The target is a ferredoxin from Streptomycetaceae.

Target sequence: MLQVVIDKDVCVACGACVVSGPDVFDQDDNGQAMLIVEPEESLREQILESIDACPVQALSLVEEPAQNAA

Starting minibinder sequence: SFLIIRMSEKSDNPIMKNFAKFIEYLAKKKGLPLKVKKDGRFIVYELDPKGAEDAELIREVEEFGRKNGISEKDIKAMKKMMRVFLRLYRRNQ

The predicted pose of the binder on its target:
Amino acid sequence: MLQVVIDKDVCVACGACVVSGPDVFDQDDNGQAMLIVEPEESLREQILESIDACPVQALSLVEEPAQNAA
Amino acid sequence: SFLIIRMSEKSDNPIMKNFAKFIEYLAKKKGLPLKVKKDGRFIVYELDPKGAEDAELIREVEEFGRKNGISEKDIKAMKKMMRVFLRLYRRNQ
């Protein structure tokens, strides 16, 4: 399961994430990053591009670890 | 196409405000086309970097920051913002 974390205390409202991942992110009234969809595998490339684009590293991708137990 | 920056009119973040001032400074200093327009609650800056080299434009961030007493932490963030927006501009050429 993919989770995207946005640290609004860190976000500088630059919009790089929206340009890089327009299907995943938008800017709120203060210009800060917000999710517009539930993260899913088909959006991984855009999510990773937006994470890389963030100048202050306000975005991160969190995945549940794989379990090999029966 | 253009290097495009969207700044919310409600933004009070000093890094974004200083970056917008930098874009205006850069356009004037280098004679680069700049359009500034409103799109809803956003101020949109459209800069044409033309043939200017990315390294030269990144160096201008440091010069602007030192002239204006901007902290080294904020200069570092502004430099990354410039690199990111230049990369997106080059990708869309």

Every structure and binding effect described here is computed rather than measured.

## Variant 1: Phe85 to Met

The bottom line on Phe85 to Met is much poorer predicted binding. In the parent sequence, the best design so far, this ring on the binder's third helix rests against target Ala16. Methionine is also hydrophobic, but the variant cannot be placed reliably on the target, suggesting that a flexible chain is no substitute for a broad, rigid ring. Phe85 stays.

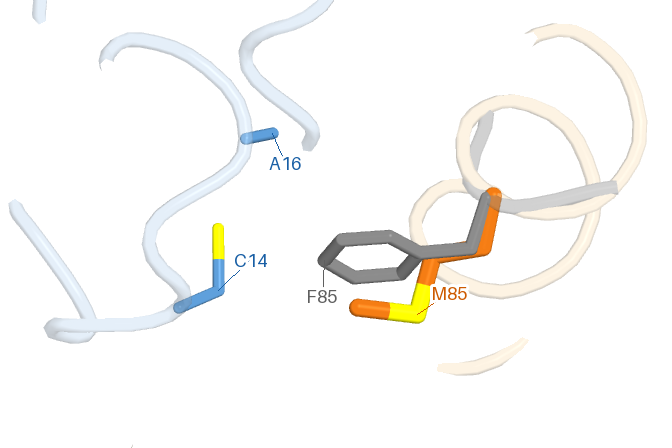
Phe85 to Met, overlaid on the parent's pose, with the old side chain gray, the new one orange, and target Cys14 and Ala16 blue. Dashes in these pictures mark polar contacts in a single prediction; the text follows the consensus of the predictions, so the two can differ.

## Variant 2: Val84 to Leu

For the Val84 to Leu variant, the interface is predicted to bind far worse. Val84, also on the third helix, touches target Ala53. Leucine adds a carbon and branches farther from the backbone, which may crowd a close fit, although no dependable model of the complex emerges to show it. Valine is retained.

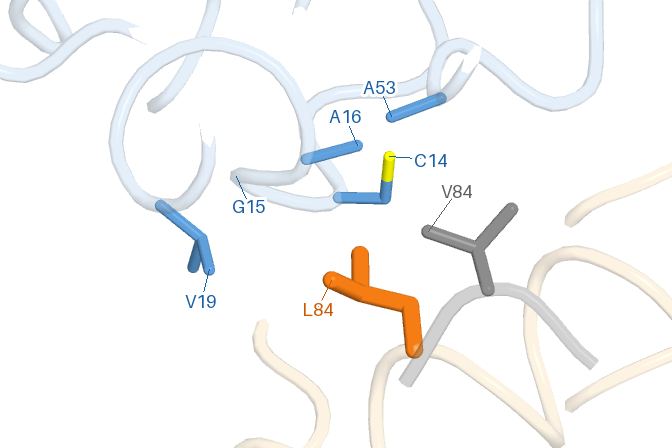
Val84 to Leu beside target Cys14, Gly15, Ala16, Val19 and Ala53.

## Variant 3: Lys80 to Arg

Computation gives Lys80 to Arg weaker binding. From the third helix, lysine hydrogen-bonds to the backbone of target Cys54 and lies against that residue and Pro55. Arginine keeps the charge, yet leaves the binder's position uncertain. Its broad, flat end may suit this spot less than lysine's compact amine, and Lys80 stays.

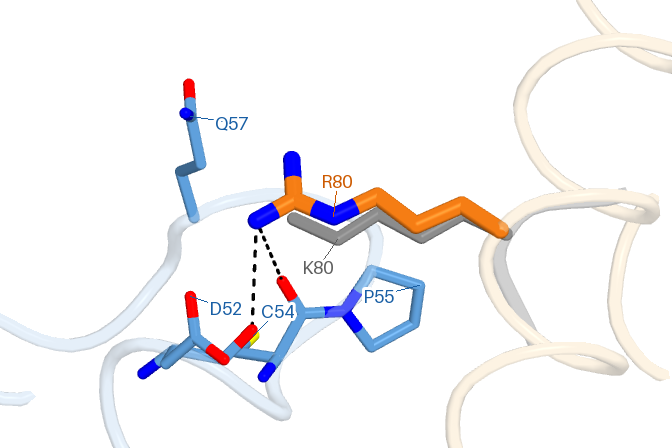
Lys80 to Arg near target Asp52, Cys54, Pro55 and Gln57.

## Variant 4: Ile15 to Ser

It would seem that Ile15 to Ser leaves predicted affinity much lower. Ile15, in the binder's first helix, makes a hydrophobic contact with target Val12. Serine is small and polar, so it probably cannot cover that valine, and the variant has no reliable bound arrangement. The parent sequence is unchanged.

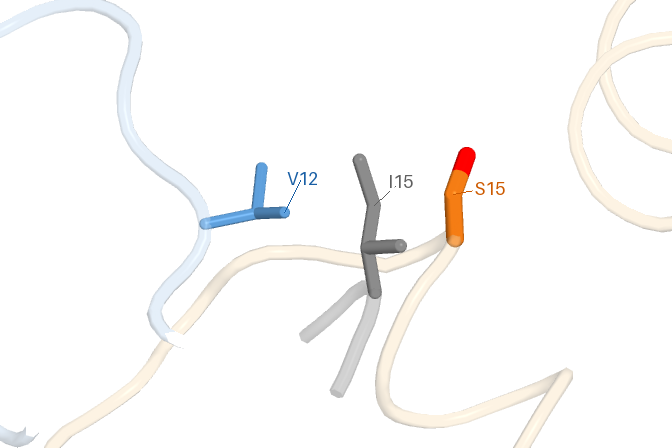
Ile15 to Ser with target Val12.

## Variant 5: Val84 to Ala

For Val84 to Ala, the bottom line is far poorer computed binding. Trimming the side chain that meets target Ala53 leaves no trustworthy model of the complex. Since the larger leucine also fares badly, the site appears to select for size and shape as well as hydrophobicity. Val84 remains.

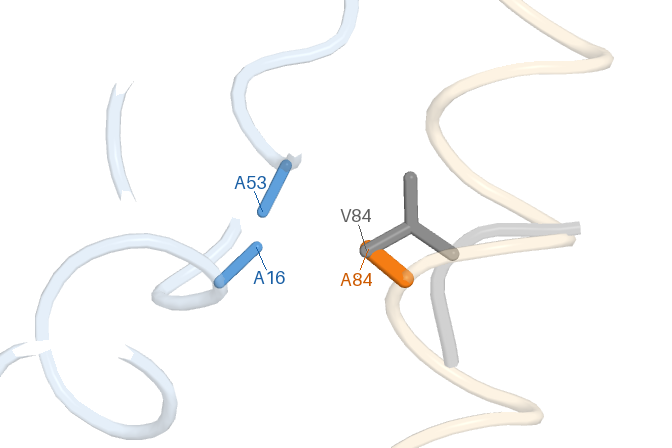
Val84 to Ala near target Ala16 and Ala53.

## Variant 6: Met81 to Tyr and Arg87 to Leu

With Met81 to Tyr and Arg87 to Leu, the interface is expected to bind much worse. In the parent's third helix, Met81 touches target Pro55 and Arg87 forms a salt bridge with target Asp52. The variant's placement is uncertain, and either the added bulk or the lost charge could be responsible. Neither replacement is kept.

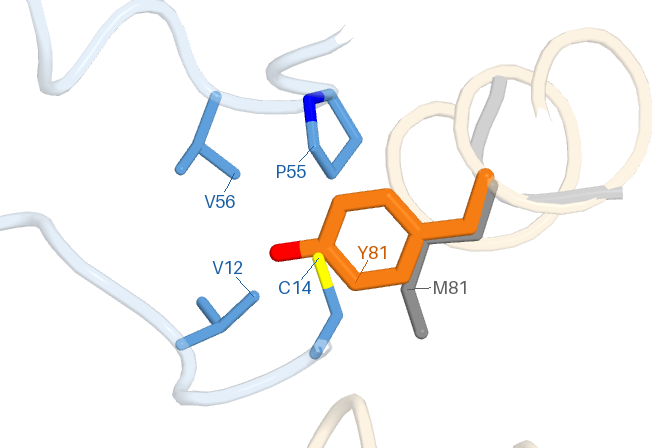
Met81 to Tyr, overlaid on the parent's pose, with target Val12, Cys14, Pro55 and Val56.

## Variant 7: Arg6 to His and Arg87 to Ile

Computed binding for Arg6 to His with Arg87 to Ile is far weaker. Arg6, on the binder's first strand, only grazes target Ala13, Cys14 and Gln27. Isoleucine cannot reproduce Arg87's salt bridge to target Asp52, but with paired changes and no reliable structure, the loss cannot be assigned to that alone. Both arginines stay.

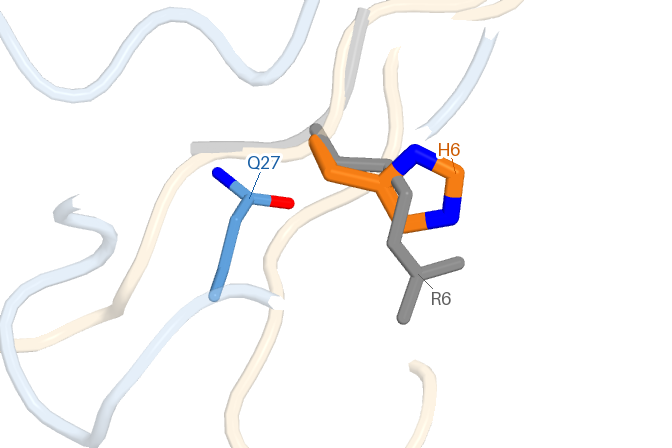
Arg6 to His, overlaid on the parent's pose, with target Gln27.

## Variant 8: Asn13 to His

Asn13 to His would seem to leave predicted affinity higher. Asparagine, in the loop before the binder's first helix, touches target Val12. Histidine preserves that contact and adds a hydrogen bond to the backbone of target Cys11, while binder Phe85 gains contact with target Val19. A ring offering both a flat surface and polar nitrogens plausibly suits this target loop. The variant becomes the parent sequence.

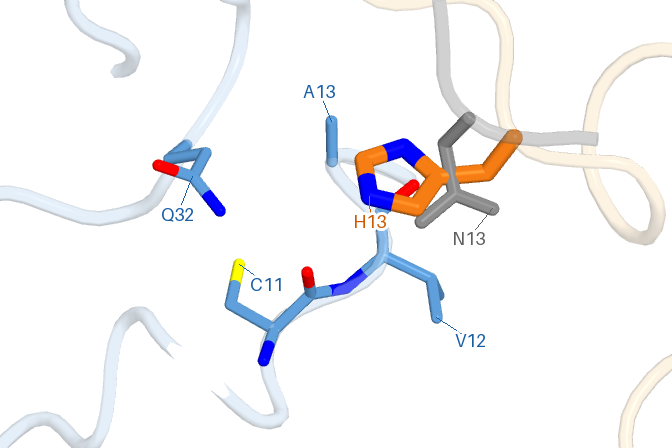
Asn13 to His beside target Cys11, Val12, Ala13 and Gln32.

## Variant 9: Phe42 to Glu and Phe85 to Ile

The bottom line on Phe42 to Glu with Phe85 to Ile is much poorer modelled binding. Phe42, on the binder's third strand, covers target Gln27 and Gly31, while Phe85 touches target Val19. Both rings go, a negative charge arrives near target Asp28, and no convincing complex results. Either replacement could be costly, and both are discarded.

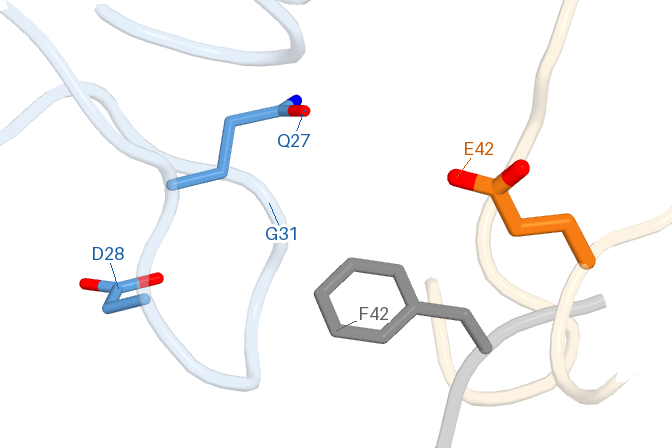
Phe42 to Glu near target Gln27, Asp28 and Gly31.

## Variant 10: Phe85 to Tyr and Arg87 to Ala

For the variant with Phe85 to Tyr and Arg87 to Ala, the interface is predicted to bind worse. Tyrosine exchanges the contact with target Val19 for a hydrogen bond to the backbone of target Cys14. Arg87 pairs with target Glu49 in the current parent, whereas alanine makes no lasting contact. The new bond apparently does not repay these combined losses, and the parent sequence stands.

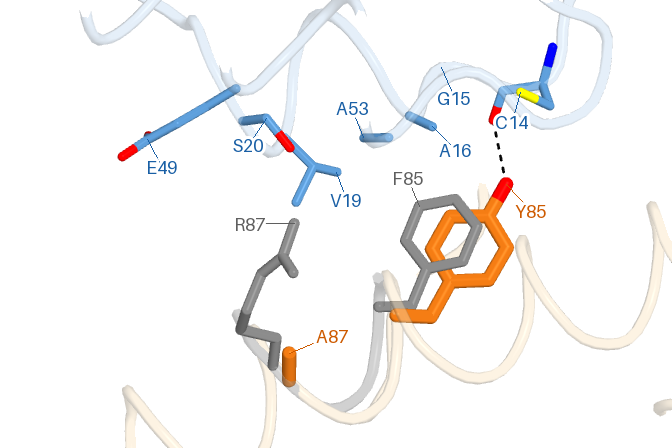
Phe85 to Tyr and Arg87 to Ala with target Cys14, Gly15, Ala16, Val19, Ser20, Glu49 and Ala53.

## Variant 11: Ser11 to Ala and Ala52 to Val

Computed for Ser11 to Ala with Ala52 to Val, binding is tighter. Both lie in binder loops. Serine only brushes target Ala13 and Asn30, whereas alanine settles against Asn30. Binder position 52 has no persistent target contact with either side chain, and binder Arg91 loses its salt bridge to target Glu49. Closer packing by Ala11 is a plausible explanation, though it is not tested alone. Both replacements enter the parent sequence.

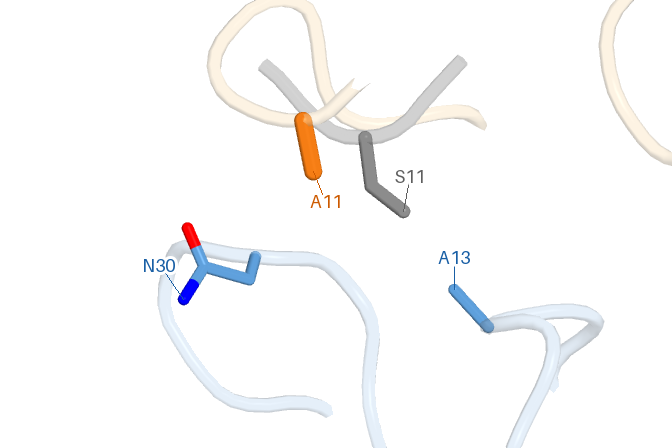
Ser11 to Ala near target Ala13 and Asn30.

## Variant 12: Met16 to Asn and Phe42 to Glu

It would seem that Met16 to Asn with Phe42 to Glu leaves expected affinity far lower. Met16 reaches from the first helix to target Ala13 and Cys14, and Phe42 lies over target Gln27 and Gly31. With both hydrophobic side chains made polar, the binder cannot be positioned reliably. Lost packing is a likely cause, though each replacement's share is unknown. Neither is carried forward.

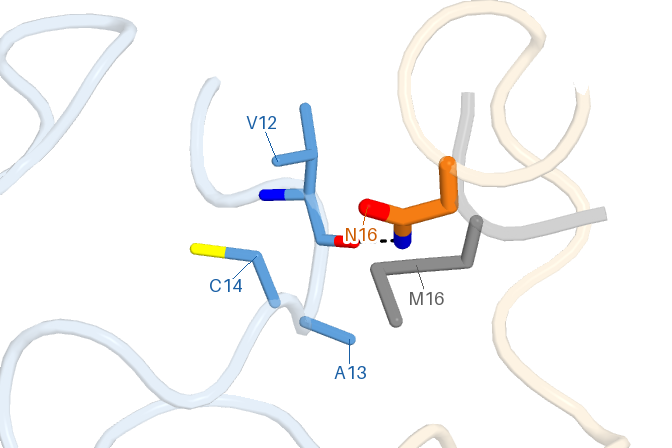
Met16 to Asn beside target Val12, Ala13 and Cys14.

## Variant 13: Ser8 to Asn

The bottom line on Ser8 to Asn is poorer predicted binding. From the binder's first strand, both side chains touch target Asn30, and both residues hydrogen-bond to the backbone of target Asp29. The contacts therefore do not explain the decline, although the smaller serine may fit this turn more comfortably. Ser8 stays.

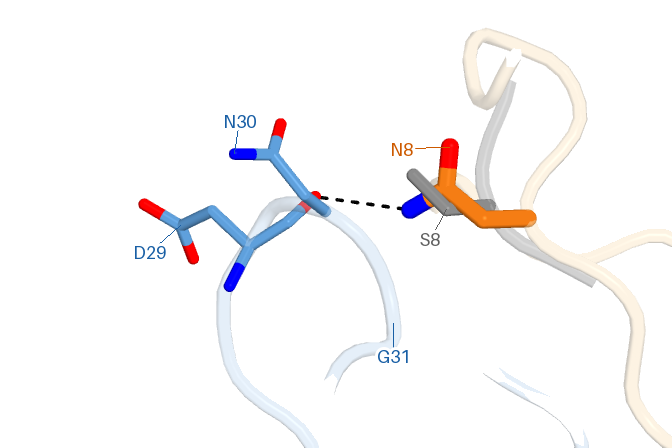
Ser8 to Asn with target Asp29, Asn30 and Gly31.

## Variant 14: His13 to Val and Phe85 to Asp

For the variant with His13 to Val and Phe85 to Asp, the modelled interface binds far worse. His13 now touches target Val12 and Ala13, and valine keeps only Val12. Phe85 spans target Gly15, Ala16 and Val19, whereas aspartate makes no sustained contact. Binder Arg41 gains contact with target Asp29. A charge facing a nonpolar patch is a likely liability, though valine may contribute too. Both replacements are dropped.

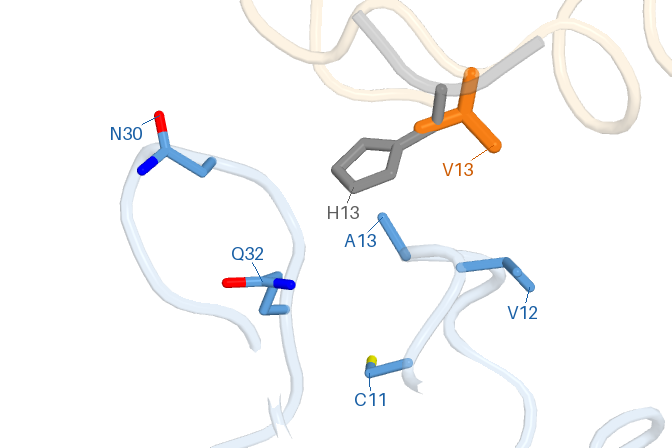
His13 to Val near target Cys11, Val12, Ala13, Asn30 and Gln32.

## Variant 15: Leu88 to Tyr

Computation gives Leu88 to Tyr tighter binding. Late in the binder's third helix, leucine and tyrosine both lie against target Val19. The position evidently has room for a ring, but the unchanged partner offers no clear explanation for the gain. Tyr88 joins the parent sequence.

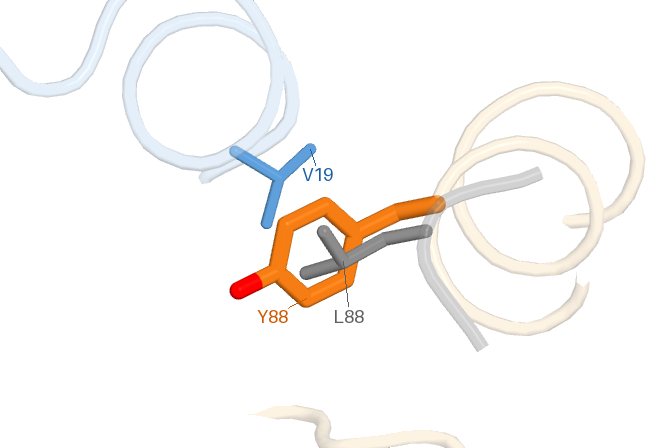
Leu88 to Tyr beside target Val19.

## Variant 16: Lys80 to Leu and Val84 to Met

Lys80 to Leu with Val84 to Met would seem to leave predicted affinity much lower. In this parent, Lys80 hydrogen-bonds to the backbone of target Asp52 and touches target Ala53 and Pro55. Leucine, which has no amine, keeps only Pro55. Met84 retains target Ala53 but loses valine's contact with Ala16, and binder Ile15 parts from target Val12. Together the changes seem to unsettle the fit well beyond the third helix, and neither is kept.

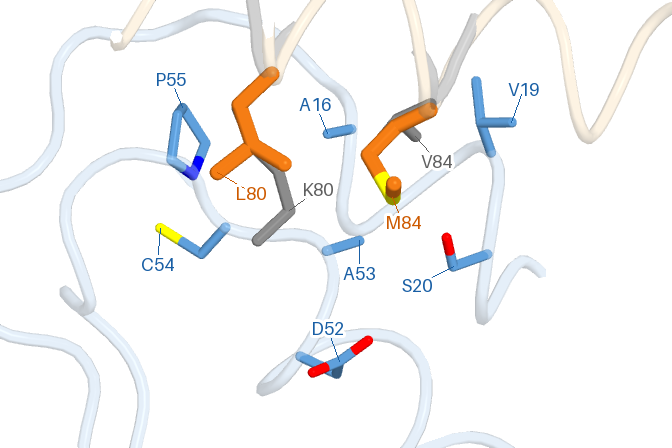
Lys80 to Leu and Val84 to Met with target Ala16, Val19, Ser20, Asp52, Ala53, Cys54 and Pro55.

## Variant 17: Met81 to Tyr

For Met81 to Tyr alone, the bottom line is far poorer computed binding. Methionine touches target Cys14 and Pro55. Tyrosine hydrogen-bonds to the Cys14 backbone and touches Cys14 and Ala16, but gives up Pro55. Elsewhere, binder Ser8 shifts its backbone-directed hydrogen bond from target Asp29 to Asn30, binder Met16 moves from target Ala13 to Val12, and binder Ile15 loses Val12. The ring seems to displace the binder, a cost that a new hydrogen bond does not offset. Met81 remains.

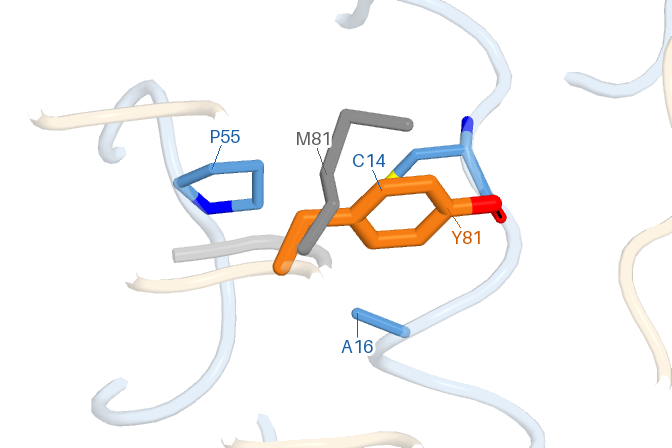
Met81 to Tyr near target Cys14, Ala16 and Pro55.

## Variant 18: Ala77 to Ile and Tyr88 to Ala

With Ala77 to Ile and Tyr88 to Ala, the interface is predicted to bind better. Ala77, on the third helix, scarcely reaches target Pro55 and Val56, whereas isoleucine nestles against both. Ala88 still touches target Val19 without the ring. Fuller hydrophobic packing at position 77 is a reasonable explanation, but the effects of the replacements cannot be separated. Both are carried forward.

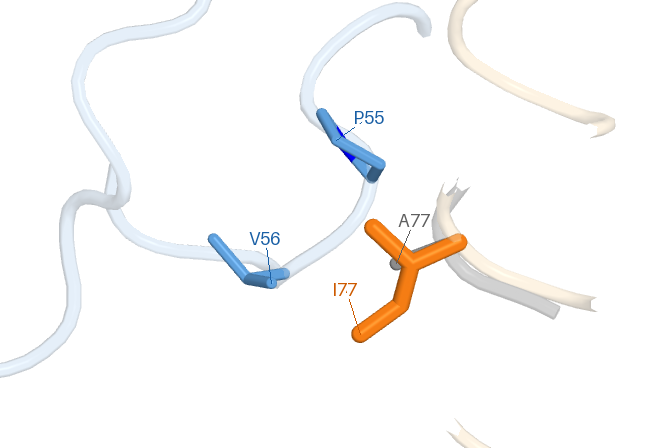
Ala77 to Ile beside target Pro55 and Val56.

## What this target wants from a binder

The last variant is the best overall, with a confidently modelled interface and far stronger predicted binding than the starting design. Its net replacements are Ser11 to Ala, Asn13 to His, Ala52 to Val, Ala77 to Ile and Leu88 to Ala.

Final sequence: SFLIIRMSEKADHPIMKNFAKFIEYLAKKKGLPLKVKKDGRFIVYELDPKGVEDAELIREVEEFGRKNGISEKDIKIMKKMMRVFLRAYRRNQ

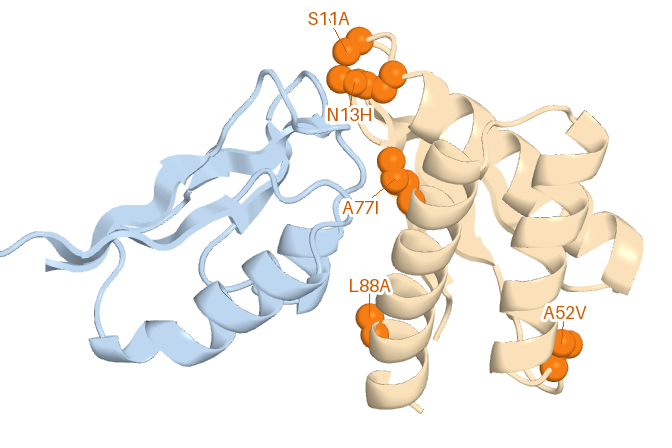
The final complex, with the target pale blue, the binder pale orange, and side chains that differ from the start as orange spheres.

The predictions favor a closely fitted hydrophobic face on the binder's third helix: branched Ile77 against target Pro55 and Val56, flexible Met81 against Cys14 and Pro55, compact Val84 against Ala16 and Ala53, and aromatic Phe85 across Gly15, Ala16 and Val19. Binder position 88, facing target Val19, appears more tolerant of size. Alongside this face, they favor Lys80 bonding to the target backbone. Binder Arg91 again pairs with target Glu49 in the final model, and Arg87 seems worth keeping, although it is only ever replaced in paired changes.

At the target's Val12 to Cys14 loop, the predictions favor binder His13 and hydrophobic Ile15 and Met16. Along target Gln27 to Gly31, they favor small Ser8 and Ala11 and the ring of Phe42, with binder Arg6 making a backbone hydrogen bond to Gln27 and Lys10 touching Asp29.

They argue against resizing Val84, putting tyrosine at position 81, replacing Phe85 or Lys80 even conservatively, and making the hydrophobic contact residues polar. An added hydrogen bond looks useful when the surrounding packing survives it.